# A nanobody against a D-alanyl carrier protein

The target was a D-alanyl carrier protein from Lachnospiraceae.

Target sequence: MKEDILEILAELCEDEVVKEEEDVELFESGLLDSMAYLELLMEIETRLGITISPSEVSKDDINTPAKFVEFVMNKA

Starting nanobody, numbered sequentially like the target: QVKLQESGGGLVQPGESLTLSCAVSVRLTDRMAFGWYRQAPGKQREMVASILTEDLTDYLDSVKGRFTVSRDNTKNTVKLQMNSLKPEDTAIYYCNAGIVSGGRLSSYWGQGTQVTVSS

All structures and binding effects described here were computed, not measured.

## D30I and S50T

The first variant combined D30I in CDR1 with S50T in CDR2. Binder D30 had hydrogen-bonded to target loop residues S53 and S55 and rested against P54, while binder S50 only grazed target S34. The calculation strongly disfavored the pair, and the starting design remained the baseline.

I30 kept the proline contact but could not hydrogen-bond to the serines, and T50 remained peripheral. Lost polar pairing is a plausible cause, although the mutations were not separated.

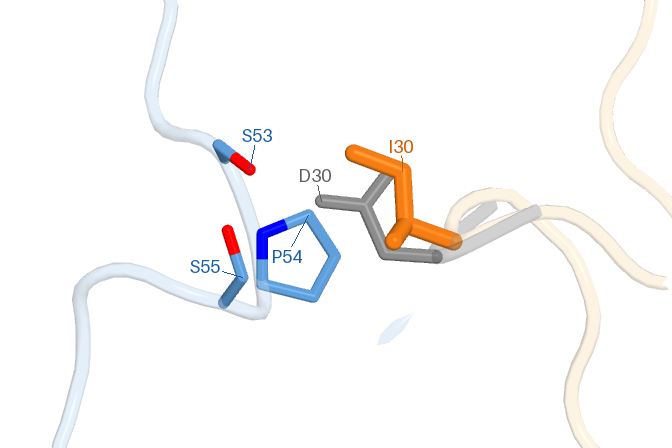
D30I beside target S53, P54 and S55, with the old side chain in gray, the new one in orange and target residues in blue. In every panel, a dashed line is a polar contact in that particular model; the text goes by what most predictions agree on, which may be fewer bonds.

## G98L

Binder G98, in CDR3, had lain at the edge of contact with target helix residues M35 and L38. Replacing it with leucine was predicted to strengthen binding, and this variant became the baseline.

L98 packed against target M35, and binder A33 gained contact with target L38. The leucine probably covered hydrophobic surface that glycine, lacking a side chain, had left open.

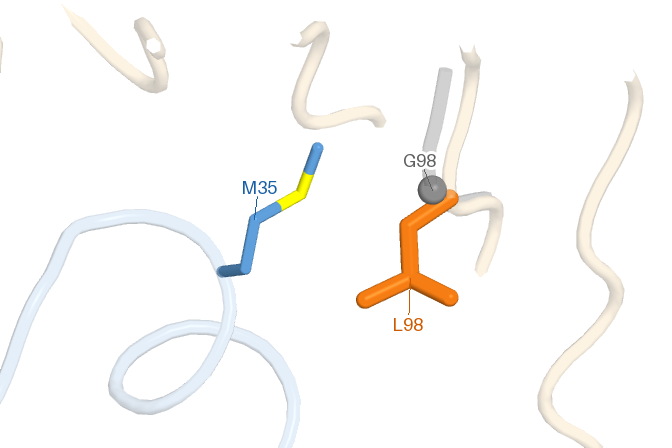
G98L beside target M35.

## I51T

This mutation replaced a CDR2 isoleucine that had only brushed target S34. The modelled interface was essentially unchanged in quality, and the baseline was retained.

T51 was equally marginal. Binder S50 gained a hydrogen bond to target S34 while the backbone of binder L56 lost one, so small rearrangements may have offset each other.

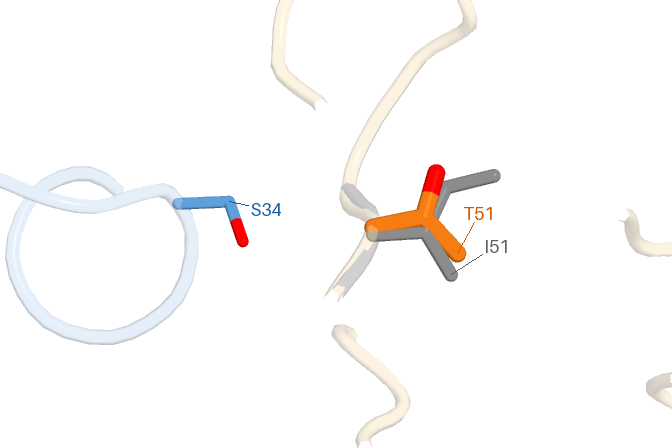
I51T beside target S34.

## F34L and L52N

Binder F34, in CDR1, had scarcely reached target M35, whereas L52, in CDR2, sat against target S34, Y37, L38 and P54. With F34L and L52N together, the modelled interface deteriorated, and neither was kept.

The pose shifted. N52 retained only target L38 and P54, binder D30 lost its hydrogen bonds, and the binder's own Y37 met target D33 and M35. A polar amide probably suited this largely nonpolar site poorly, though F34L may have contributed.

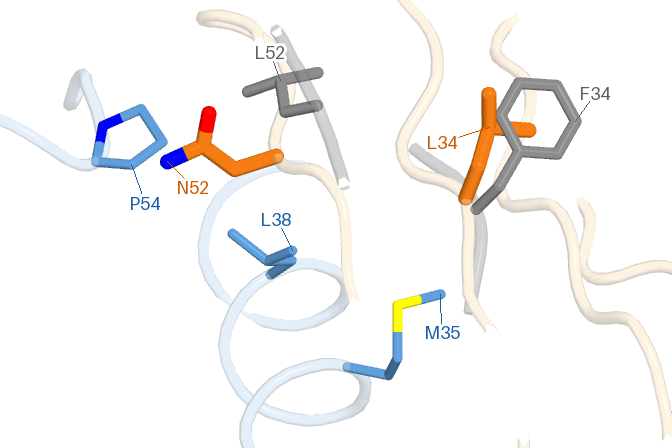
L52N and F34L with target M35, L38 and P54, the old binder overlaid on the new pose.

## D55W and D58N

Both mutations removed an acidic side chain from CDR2. Binder D55 had made only glancing contact with target S58 and K59, while D58 lay against target D33 and hydrogen-bonded to the side chain and backbone of S34. The calculation favored this variant, which became the baseline.

W55 spread across target F27, Y37, S58, K59 and I62, and the backbone of binder L52 gained a hydrogen bond to target S34. N58 preserved the aspartate's contacts. The indole probably buried additional nonpolar surface, and the neutral amide may have eased repulsion from target D33; their shares were unresolved.

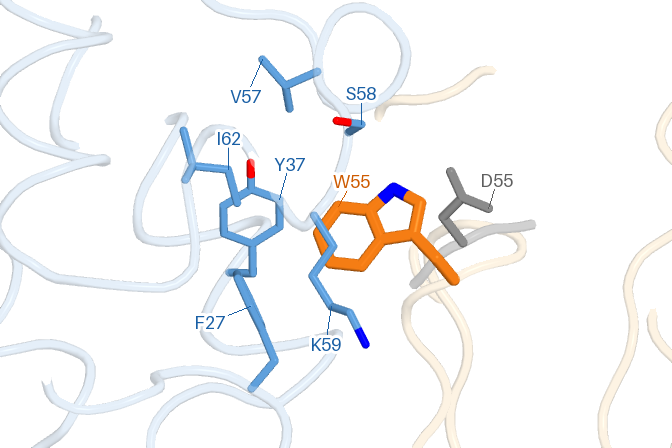
D55W among target F27, Y37, V57, S58, K59 and I62.

## R31W and N96Y

Binder R31, in CDR1, had formed a salt bridge with target E45 and touched S53. N96, at the base of CDR3, had hardly reached target M35. Together, R31W and N96Y were predicted to strengthen binding, and both entered the baseline.

W31 lay between the target's helix and loop, against L38, L41, I52, S53 and P54. Y96 packed on target M35, and binder L98 reached target L38. The added hydrophobic burial apparently outweighed the loss of the salt bridge and of some hydrogen bonding by binder D30.

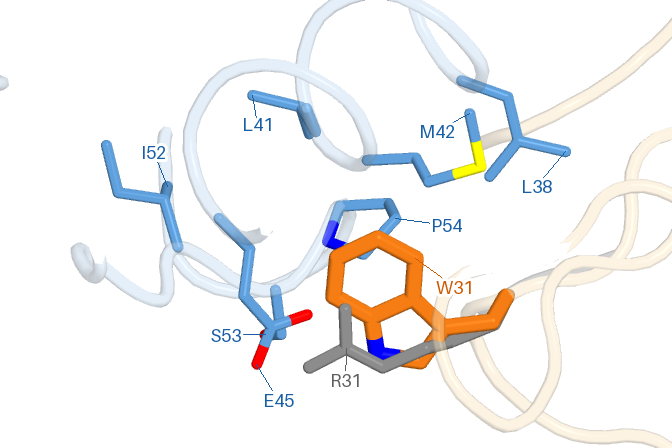
R31W among target L38, L41, M42, E45, I52, S53 and P54.

## W55D and Y96N

This variant restored two starting residues. Binder W55 had covered the patch around target F27, Y37 and I62 and hydrogen-bonded to the V57 backbone, while Y96 rested on target M35. The calculation disfavored the reversions, so both aromatics stayed.

D55 contacted only target K59, including a backbone hydrogen bond, and N96 largely lost target M35. Reduced nonpolar coverage at either site could explain the result.

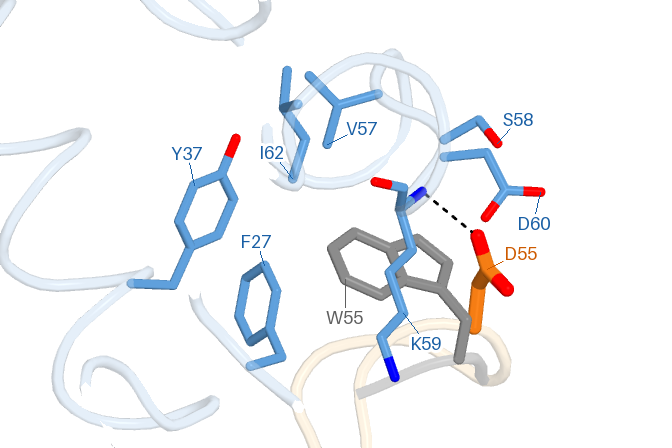
W55D near target F27, Y37, V57, S58, K59, D60 and I62.

## F34L and L56T

Here F34L, at a position barely in reach of target M35, accompanied L56T in CDR2. Binder L56 had packed against target F27, D33, S34 and Y37, with its backbone hydrogen-bonded to S34. Binding was predicted to weaken, and the baseline stood.

T56 retained only target Y37, and L34 made no persistent contact. The backbone bonds from binder positions 52 and 56 to target S34 disappeared, although binder S50 gained a bond to it. Threonine was probably too short and polar here, but F34L again confounded the comparison.

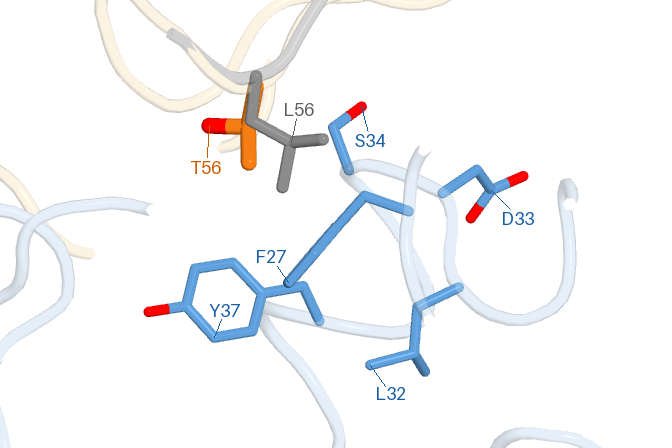
L56T near target F27, L32, D33, S34 and Y37.

## W31R and W55D

Binder W31 had occupied the site around target L38, L41 and I52, and W55 the patch around target F27, Y37 and I62. When both reverted to their starting residues, the modelled interface deteriorated, and the tryptophans were retained.

R31 recovered its salt bridge with target E45 but otherwise touched only P54, while D55 hydrogen-bonded to the target K59 backbone. These polar interactions apparently could not replace the lost packing.

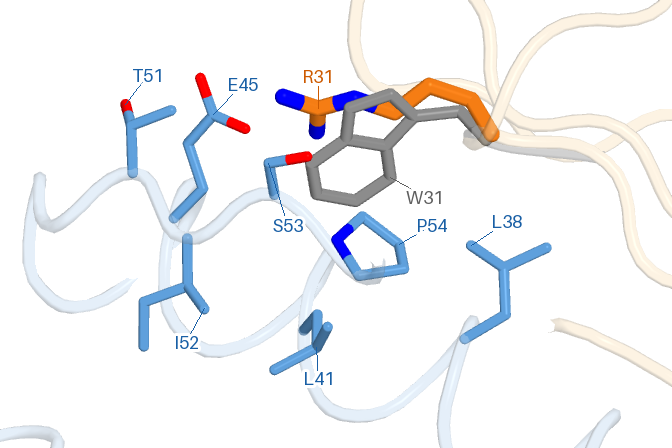
W31R near target L38, L41, E45, T51, I52, S53 and P54.

## G35Y

Binder G35, in CDR1, had been just within reach of target M35. Tyrosine at this position was predicted to weaken binding greatly and was discarded.

Y35 hydrogen-bonded to the target M35 backbone, but binder A33 lost that methionine, and binder L52 and L56 lost their backbone bonds to target S34. The ring probably lacked room and displaced its neighbors.

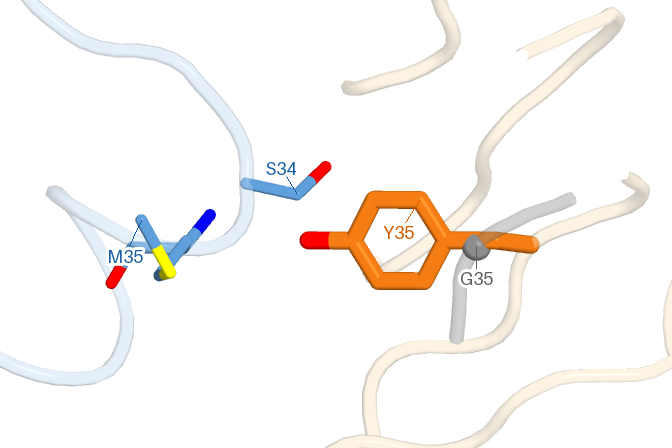
G35Y beside target S34 and M35.

## I51Y and N58G

In CDR2, I51Y replaced a residue that only skimmed target S34, and N58G removed an amide that touched target D33 and hydrogen-bonded to S34. The calculation was largely indifferent to the pair, leaving the baseline in place.

Y51 remained peripheral, and G58 made no lasting contact. The lost hydrogen bonds may have been worth little more than those formed with water, although compensation by I51Y could not be excluded.

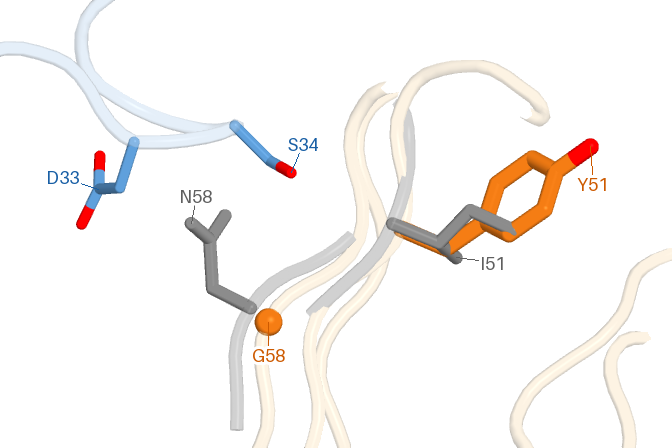
N58G and I51Y near target D33 and S34.

## A33W

The small side chain of binder A33, in CDR1, had rested against target M35. Its enlargement to tryptophan was disfavored by the calculation, so alanine stayed.

W33 packed against target S34 and M35 and hydrogen-bonded to S34, but binder L52 and L56 lost their backbone bonds to that serine. As with G35Y, added bulk seemed to disturb the seating of CDR2.

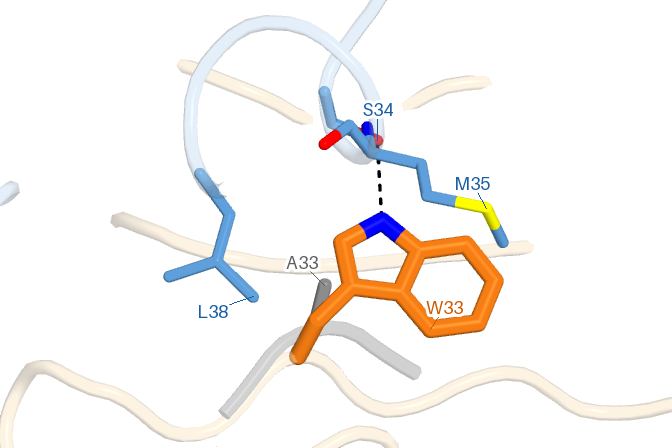
A33W beside target S34, M35 and L38.

## D30L and L98F

Binder D30 had touched and hydrogen-bonded to target S55, while L98 packed against target M35 and L38. Combining D30L with L98F was predicted to weaken binding, and neither was carried forward.

L30 kept the contact without the hydrogen bond. F98 retained target M35 but exchanged L38 for the charged E39, and binder W31 lost target I52 and S53. Either the missing polar partner or the poorer fit of the ring could have been responsible.

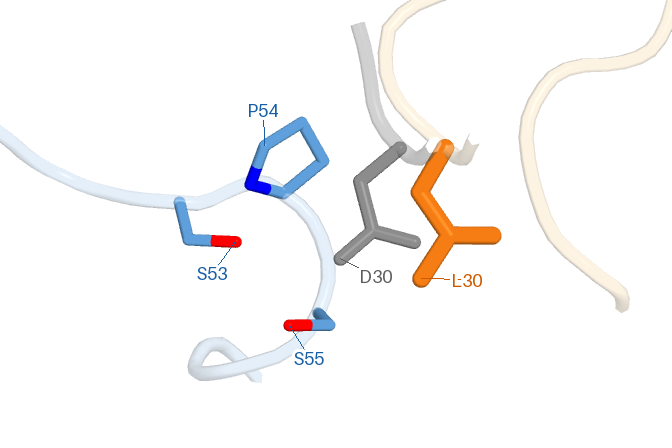
D30L beside target S53, P54 and S55.

## T53D and V100I

Binder T53, in CDR2, had leaned on target P54, and V100, in CDR3, on target L38 and M42. The modelled interface deteriorated with T53D and V100I, so the baseline was kept.

I100 touched the same residues as valine. D53 had no stable contact, and neighboring binder L52 lost target L38 and P54. This suggested that a charge beside the proline was unwelcome, though an effect of the larger isoleucine remained possible.

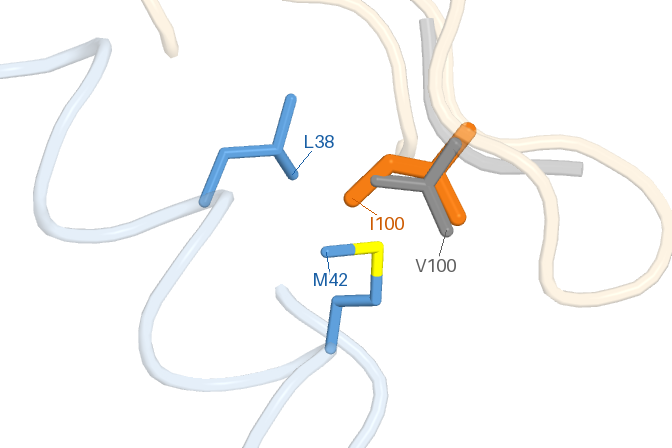
V100I beside target L38 and M42.

## W31Y and W55D

This variant paired a smaller aromatic at binder position 31, where tryptophan had reached target L38, L41, I52, S53 and P54, with aspartate at 55, where tryptophan had covered the F27 and Y37 patch of the target. The calculation disfavored the combination, and it was dropped.

Y31 touched only target P54, and D55 only the target K59 backbone. Tyrosine did not reproduce the indole's reach, but its cost could not be separated from that of W55D, present in each disfavored variant that removed a tryptophan.

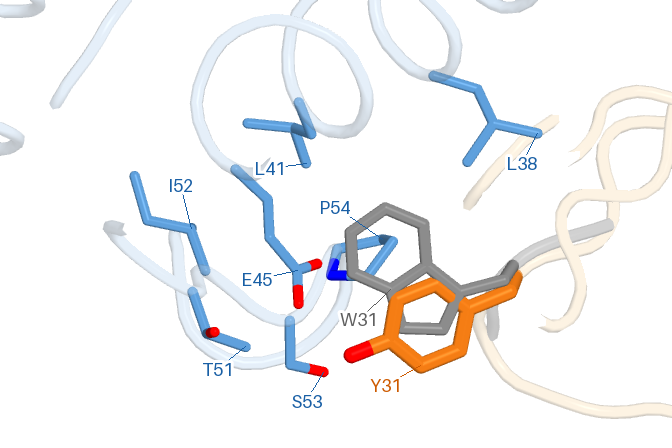
W31Y near target L38, L41, E45, T51, I52, S53 and P54.

## L52V

Binder L52 had packed against target S34, Y37, L38 and P54, with a backbone hydrogen bond to S34. Shortening it to valine left predicted binding about the same, and leucine was retained.

V52 kept only its packing on target S34 and Y37. Meanwhile, binder W31 reached target M42 and binder D30 regained its bond to target S53, perhaps compensating for the smaller side chain.

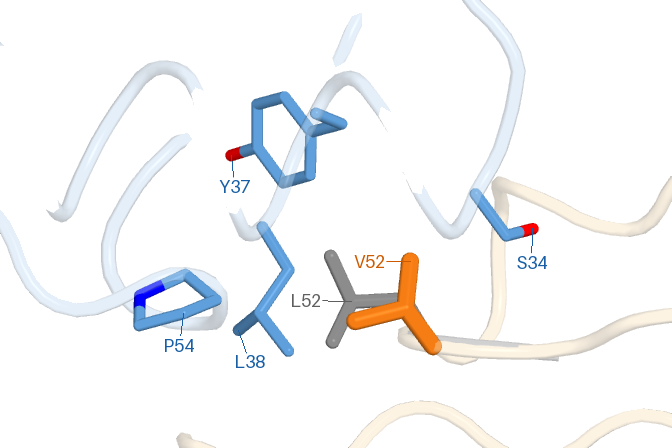
L52V near target S34, Y37, L38 and P54.

## The resulting design

The best design carried R31W, D55W, D58N, N96Y and G98L. The calculation strongly favored it over the starting nanobody, and its interface was modelled with confidence.

Final sequence: QVKLQESGGGLVQPGESLTLSCAVSVRLTDWMAFGWYRQAPGKQREMVASILTEWLTNYLDSVKGRFTVSRDNTKNTVKLQMNSLKPEDTAIYYCYALIVSGGRLSSYWGQGTQVTVSS

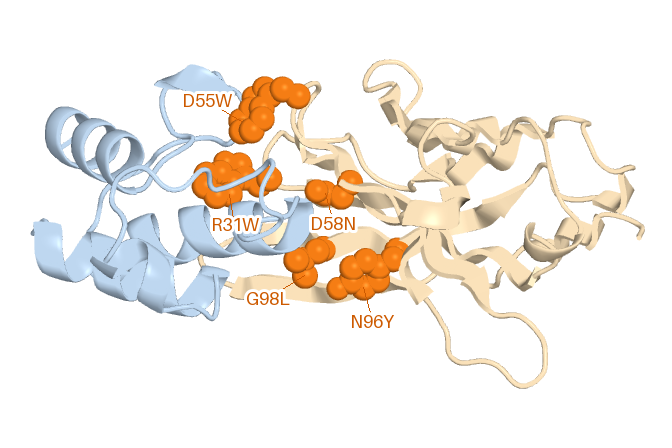
The final complex, with the target in pale blue, the binder in pale orange and side chains that differ from the start as orange spheres.

## What the predictions favor for this target

The predictions favored broad hydrophobic coverage. Tryptophan at binder position 31 filled the site formed by target L38, L41, I52 and P54, and tryptophan at 55 covered target F27, Y37 and I62. Binder Y96, L98, V100 and L105 lined the helix face from target M35 to M42. Of the adopted mutations, only G98L was tested alone.

In CDR2, the calculations favored nonpolar side chains at 52, where leucine or valine served, and at 56, where leucine made the wider contact. They also appeared to prefer uncharged threonine at 53 and, in CDR1, a hydrogen-bonding aspartate at 30 facing the target's serines. Positions 51 and 58 seemed permissive.

The clearest predicted liability was bulk at binder positions 33 and 35, where small residues left CDR2 seated against target S34. Trading the tryptophans' packing for polar contacts with target E45 or K59 was also disfavored.